Scientist: The target is ribosome-binding factor A from Ichthyocystis: MRKKGKLVDKGRRCLQVGDQIREEISRVVRLHLNDPRVPPLTITDVRLVPDFLSAKVFFVPFACSIDVERRSEISAALNSASGFIRSHLYQVLRIKNVPALTFFYDDLFDRASHISSLIDKAIASS
The starting minibinder is: QESIDEEAEQAERARARLKRLFRELFGEEVDAEANDDEEADEAFAEYFSILAGGGQGGREEAIAFLARWFRRVRRRRRRRRRKKQ

This is the structural model for those sequences.
């Protein structure tokens, strides 16, 4: 079996670390965060700053049509729990510096969802 | 045999129409300062590849992919503006 020449660069490792963090945050929130303000949700993206000191975490709740006040409540709950989530990541990922986490509702997911619906309509009218 | 050829032509035209629609929507969302049809075509192909991978879970994943792609392109553009200033 020929091993293809594979260069591991820092940019590729940074993306792999971001994906690991996204999966672990999703698991921690789903399995270990017991906050009634937090509904079932999806972590859509994790954006690490280059020095790994902080990360922006984007989410969307499973339920459709969540108003602005509810989005703010969920964000506040997640951000108030960021220390708990970070502590759990520290234990699981075994990395020296876990970034500080800030949670944001993913507005681009709403835009992308709208585009998805326009594509569905175009398919249906064909 | 005629019916099969007509269906193939209709499918090809439908796919071309969807590709054009996607390029327009992609350009509006990411502010197509440069002509990035190749990038839009890549996102289009990946979006449908993810959809084919599952039912409702695949749809949410495909939409999340689009959101990440839009965010990446927008971030690249902000970096270029900063360098100019």
């Amino acid at each position: 079996m020929r091993k293809k020449g594979k260069l591991v660069d820092k940019g590729r490792r940074c993306l792999q670390v971001g994906d690991q963090i996204r999966e672990e945050i999703s698991r921690v929130v789903r399995l270990h965060l017991n906050d009634p303000r937090v509904p079932p949700l999806t972590i859509t993206d994790v954006r690490l700053v280059p020095d790994f000191l902080s990360a922006k975490v984007f989410f969307v709740p499973f339920a459709c049509s969540i108003d602005v006040e509810r989005r703010s409540e969920i964000s506040a709950a997640l951000n108030s729990a960021s220390g708990f989530i970070r502590s759990h990541l520290y234990q699981v990922l075994r990395i020296k510096n876990v970034p500080a986490l800030t949670f944001f509702y993913d507005d681009l997911f709403d835009r992308a969802s709208h585009i998805s619906s326009l594509i569905d309509k175009a398919i249906a009218s064909s | 045999q005629e019916s099969i050829d007509e269906e193939a032509e209709q499918a090809e035209r439908a796919r071309a129409r969807l590709k054009r629609l996607f390029r327009e929507l992609f350009g509006e969302e990411v502010d197509a300062e440069a002509n990035d049809d190749e990038e839009a075509d890549e996102a289009f192909a990946e979006y449908f590849s993810i959809l084919a991978g599952g039912g409702q879970g695949g749809r949410e994943e495909a939409i999340a992919f689009l959101a990440r792609w839009f965010r990446r392109v927008r971030r690249r553009r902000r970096r270029r503006r900063r360098k100019k200033q």

Colleague: Every structure and binding outcome here is a model's prediction, not a measurement.

Scientist: In the binder, Y47 hydrogen-bonds to target S116 and packs on I119, R59 bonds to target S116 and D120, and A64 touches target T44 and F109. Should I expect Y47L+R59K+A64I to boost binding?

Colleague: No, expect a steep decline, with no reliable pose. Leucine cannot make tyrosine's hydrogen bond and isoleucine may crowd position 64, but the edits aren't separable.

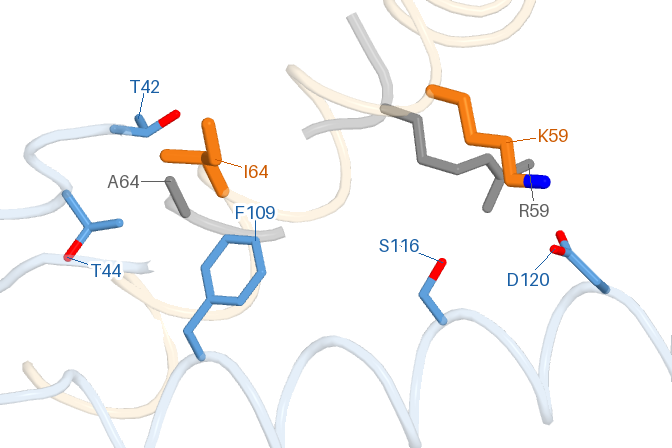
R59K and A64I on the parent's pose near target T44, F109, S116 and D120, with old side chains gray, new ones orange and target residues blue. Only one of the repeated predictions is pictured each time, with dashes for its possible hydrogen bonds; a bond that most other predictions lack is treated as absent in the text.

Scientist: Binder E60 grazes target T42, F62 and F109, A67 packs on target L108 and F109, and R75 lies against target R47. Tell me what E60D+A67S+R75F does to affinity.

Colleague: It lowers predicted affinity sharply, and placement becomes uncertain. Serine's hydroxyl may suit that hydrophobic patch poorly.

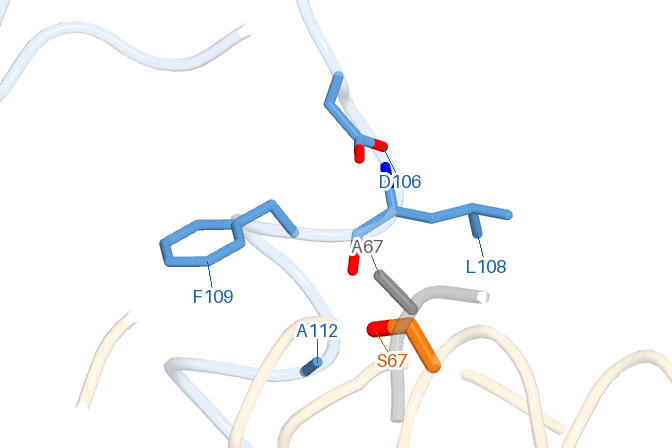
A67S on the parent's pose near target L108 and F109.

Scientist: Binder L18 packs on target A122 and I123, E29 salt-bridges target R111, and R74 brushes target L108. Is it true that L18Y+E29K+R74I binds more poorly?

Colleague: Yes, that is the prediction. I74 packs on target L108, but Y18 only grazes target I119, and helix 1 rearranges its contacts. K29 loses the salt bridge, plausibly because lysine and arginine repel.

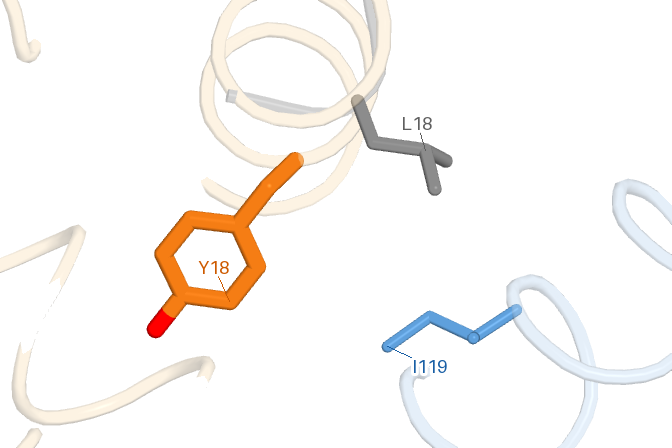
L18Y near target I119, with the parent laid onto the new pose.

Scientist: Binder R72 has no steady partner, and R75 sits against target R47, another positive charge. Does R72T+R75E strengthen or weaken the complex?

Colleague: It strengthens it in the model, so this becomes the parent sequence for further edits. T72 and the backbone at binder R68 hydrogen-bond to target R47, while E75 makes no lasting contact. Relieving repulsion probably helps, though either edit could be responsible.

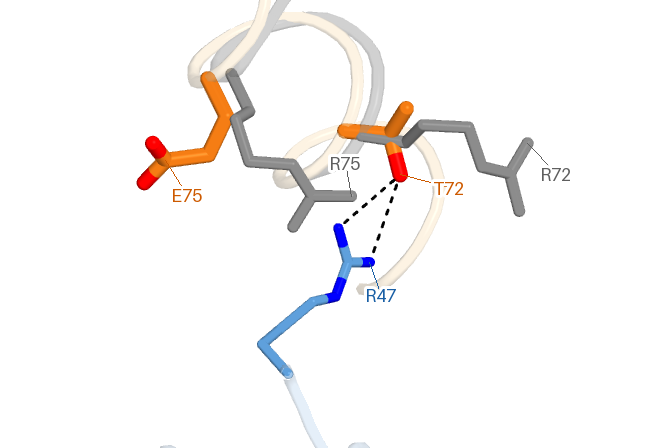
R72T and R75E beside target R47.

Scientist: Binder E29 pairs with target R111, while R68 hydrogen-bonds to the target's T44 backbone and packs on D45. Is E29N+R68N worse at binding?

Colleague: Yes, it is predicted to be much worse, without a dependable pose. Asparagine is short and neutral, so it likely forfeits both the salt bridge and arginine's reach.

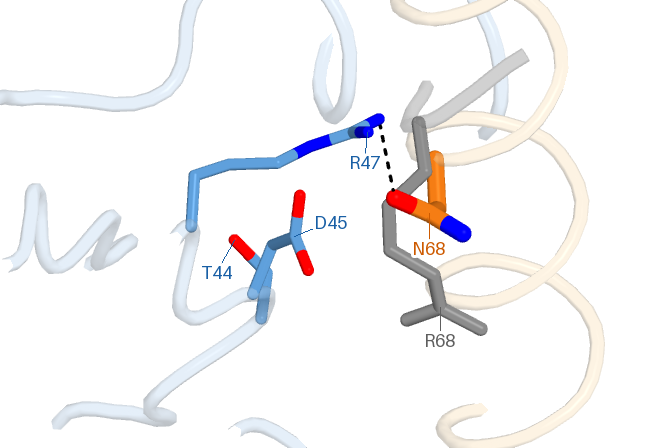
R68N near target T44, D45 and R47.

Scientist: Binder I63 packs on target F109, A112, S113 and S116. R71 salt-bridges target D45 and D106, and R74 rests on target L108. Does I63M+R71L+R74L reduce binding?

Colleague: Yes, the model expects a large reduction and finds no convincing arrangement. I suspect R71L, since leucine cannot pair with aspartates.

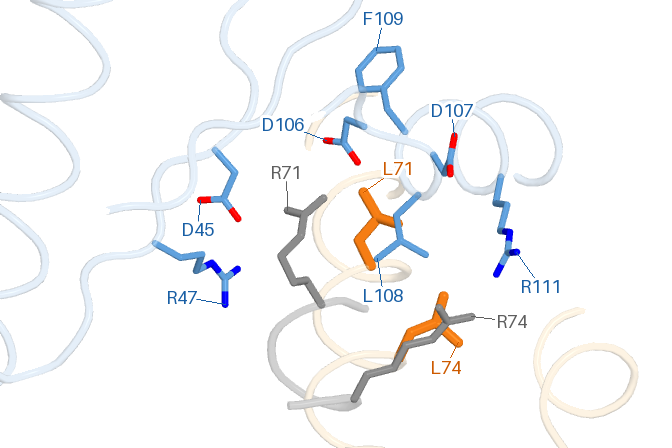
R71L and R74L on the parent's pose near target D45, D106, L108 and R111.

Scientist: Take those same I63 and R71 contacts, plus E60's light touch near target F109. Should I expect E60G+I63N+R71Q to boost binding?

Colleague: No, expect a severe drop and an unsettled pose. Glutamine lacks the charge, asparagine puts a polar group into hydrophobic packing, and glycine may loosen helix 3.

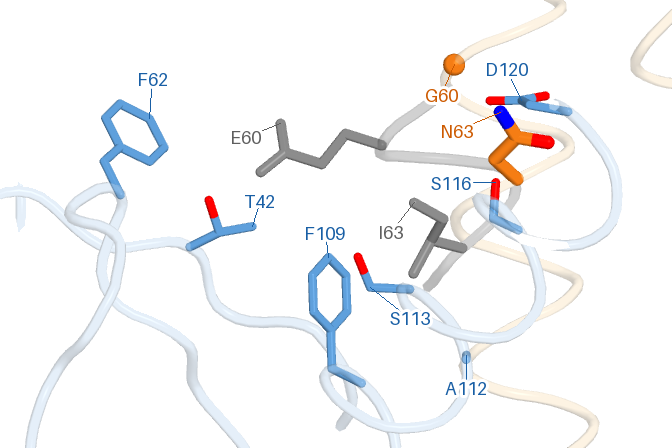
E60G and I63N on the parent's pose near target F62, F109, A112 and S116.

Scientist: Binder I63 and A64 both touch target F109, and R71 spans the target's aspartates. What does I63V+A64I+R71S do to affinity?

Colleague: Computed affinity falls a long way, with no trustworthy pose. Valine is a modest trim, but serine presumably loses the salt bridges and R71's packing on target F58 and L108.

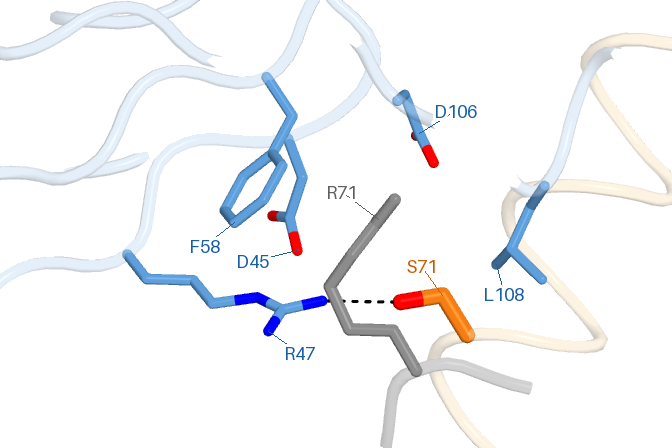
R71S near target D45, F58, D106 and L108.

Scientist: Binder L25 packs on target I115 and L118, A67 on target L108 and F109, and R68 on target D45. Am I right that L25I+A67K+R68M binds more poorly?

Colleague: Yes, far more poorly by prediction, and the binder can't be placed reliably. Lysine may be too long and charged for alanine's niche, and methionine cannot replace arginine's side-chain hydrogen bond.

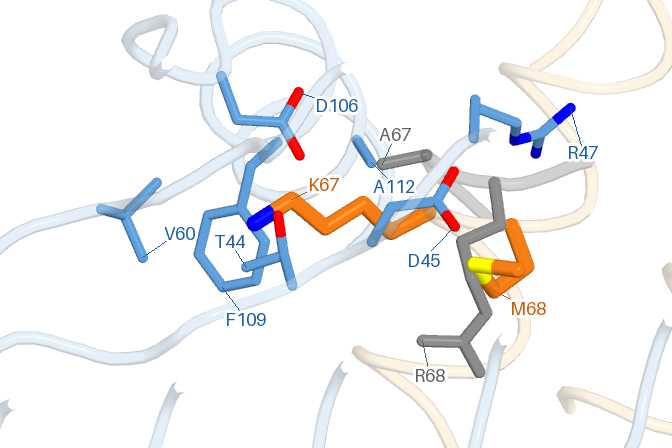
A67K and R68M on the parent's pose near target T44, D45 and F109.

Scientist: Binder F48 packs on target I119 and I123, L51 has no steady contact, and R74 touches target L108 near positive R111. Does F48M+L51K+R74H strengthen or weaken the complex?

Colleague: It is predicted to strengthen it, and becomes the parent sequence. M48 loses its packing, but K51 salt-bridges target D120 and H74 still touches target L108. Elsewhere, binder L21 reaches target I119 and E75 pairs with target R47. Better charge matching may explain the gain, though no edit is isolated.

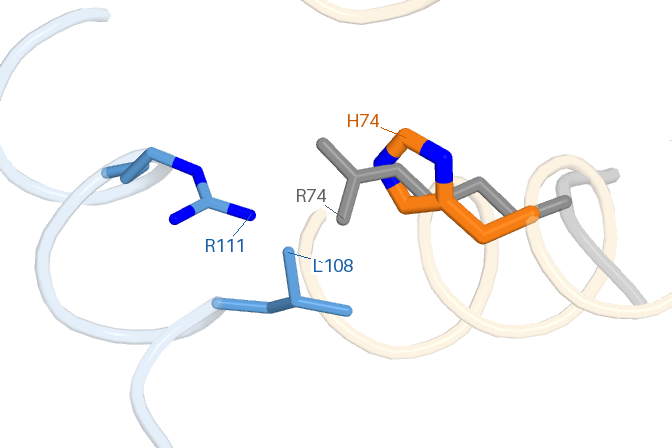
R74H near target L108 and R111.

Scientist: Binder A40 has no regular partner, while F70 packs on target L108, A112 and I115. Is A40I+F70L worse at binding?

Colleague: Yes, it is worse in the model. I40 stays off the interface, L70 only skims those residues, and binder F22 and A64 lose some packing. Leucine seems too small to replace the ring.

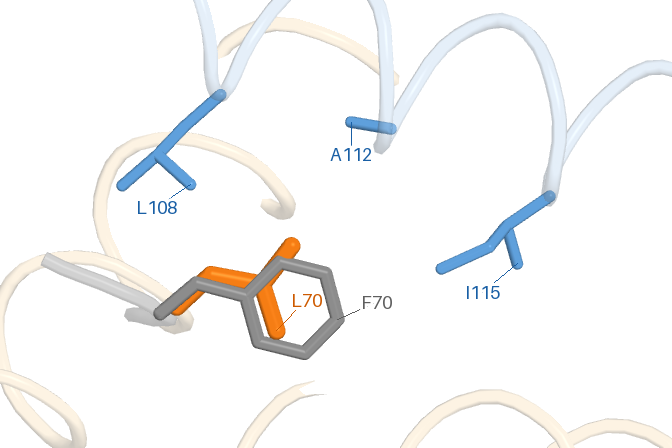
F70L near target L108, A112 and I115.

Scientist: Binder Y47 hydrogen-bonds to target S116, and A67 nestles against target L108 and F109. Does Y47V+A67R reduce binding?

Colleague: Yes, predicted binding drops heavily, leaving no credible pose. Valine has no hydroxyl to offer, and arginine probably overfills position 67.

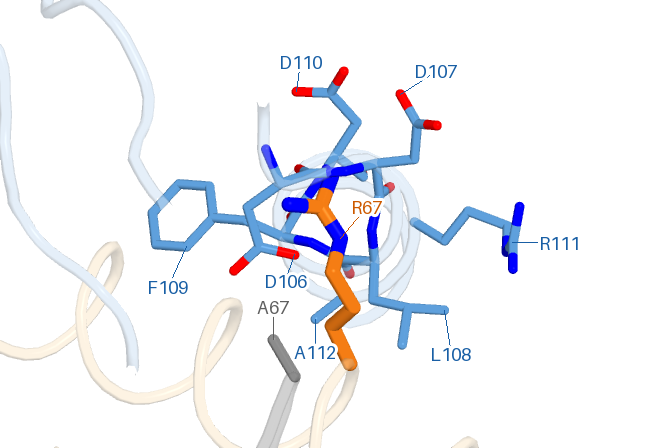
A67R on the parent's pose near target D106, L108 and F109.

Scientist: Binder L25 sits on target I115 and L118, and R71 still pairs with target D45 and D106. Should I expect L25F+R71N to boost binding?

Colleague: No, expect a major decline and an uncertain pose. Asparagine likely shares the drawback of the other neutral replacements at 71, which obscures any effect of F25.

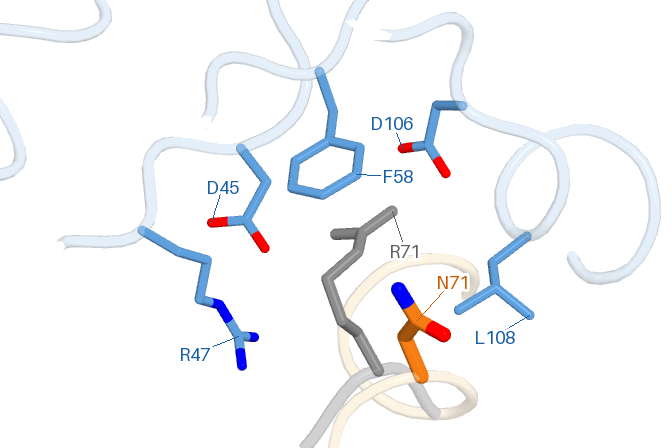
R71N on the parent's pose near target D45, R47 and D106.

Scientist: Binder F22 packs on target I115 and I119, Y47 bonds to target S116, and R71 holds its salt bridges. Tell me what F22P+Y47F+R71N does to affinity.

Colleague: It lowers it greatly in the prediction, with no clear placement. Besides the lost charge, proline may kink helix 1, and phenylalanine lacks tyrosine's hydroxyl.

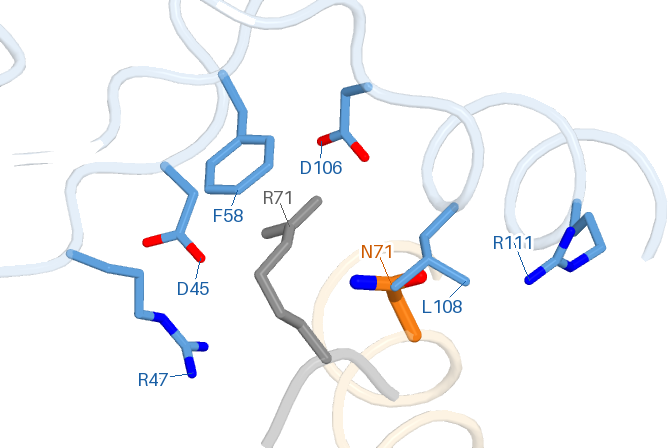
R71N on the parent's pose near target D45, F58, D106 and R111.

Scientist: Binder A67 touches target L108 and F109, R68 bonds to the target's T44 backbone, and T72 to target R47. Is it true that A67F+R68Y+T72M binds more poorly?

Colleague: Yes, expect much weaker binding. F67 extends its packing to target T44 and D106, but Y68 and M72 make no steady contacts, and binder F22, A64 and L66 lose packing. The ring may wedge the surfaces apart.

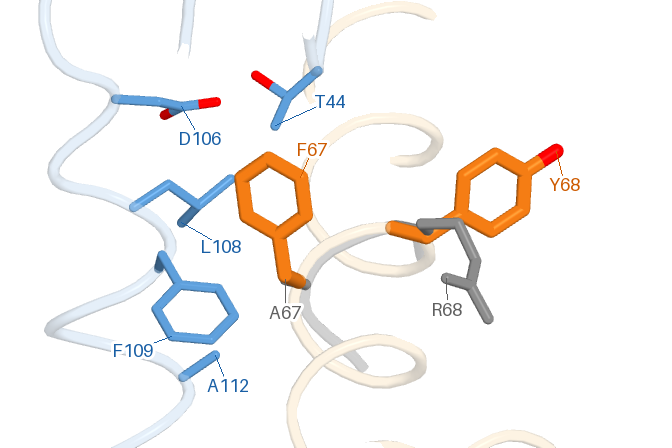
A67F and R68Y near target T44, L108 and F109, with the parent laid onto the new pose.

Scientist: Binder A64 rests on target F109, A67 on target L108 and F109, and H74 on target L108. Does A64Y+A67I+H74A strengthen or weaken the complex?

Colleague: It weakens it greatly in the model. Y64 shifts to target T42 and T44, I67 adds target A112, and A74 loses contact. Binder F70 comes off target L108 and A112, suggesting that added bulk displaces helix 3.

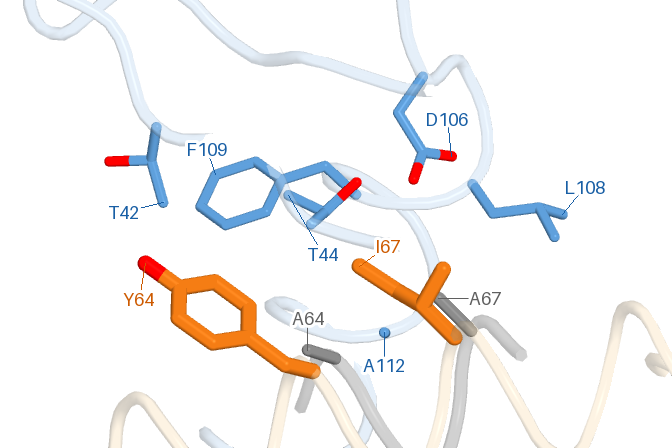
A64Y and A67I near target T42, T44, F109 and A112.

Scientist: Which design comes out best?

Colleague: The strongest predicted binder carries F48M+L51K+R72T+R74H+R75E and has a confidently modelled interface: QESIDEEAEQAERARARLKRLFRELFGEEVDAEANDDEEADEAFAEYMSIKAGGGQGGREEAIAFLARWFRTVHERRRRRRRKKQ

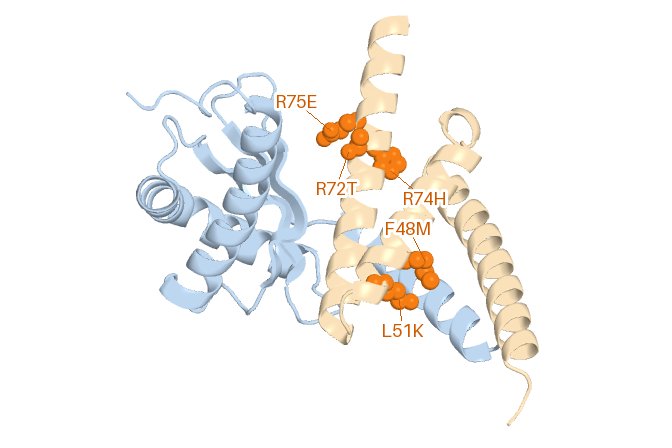
The final complex, with the target pale blue, the binder pale orange and side chains changed from the start as orange spheres.

Scientist: What does this target want from a binder?

Colleague: The predictions favor hydrophobic packing along the target's L108 to I123 helix, using binder L18, L21, F22 and L25, plus I63, L66 and aromatic F70, with small alanines at 64 and 67. Around that, they favor matched polar partners: binder R71 for target D45 and D106, K51 and R59 for D120, E29 for R111, Y47 for S116, R68 for the T44 backbone, and T72 and E75 for R47.

They disfavor bulk at binder 64 and 67, a smaller side chain at 70, neutral residues at 71, and extra positive charge facing target R47 or R111. Since the edits came in groups, each positional preference remains an inference.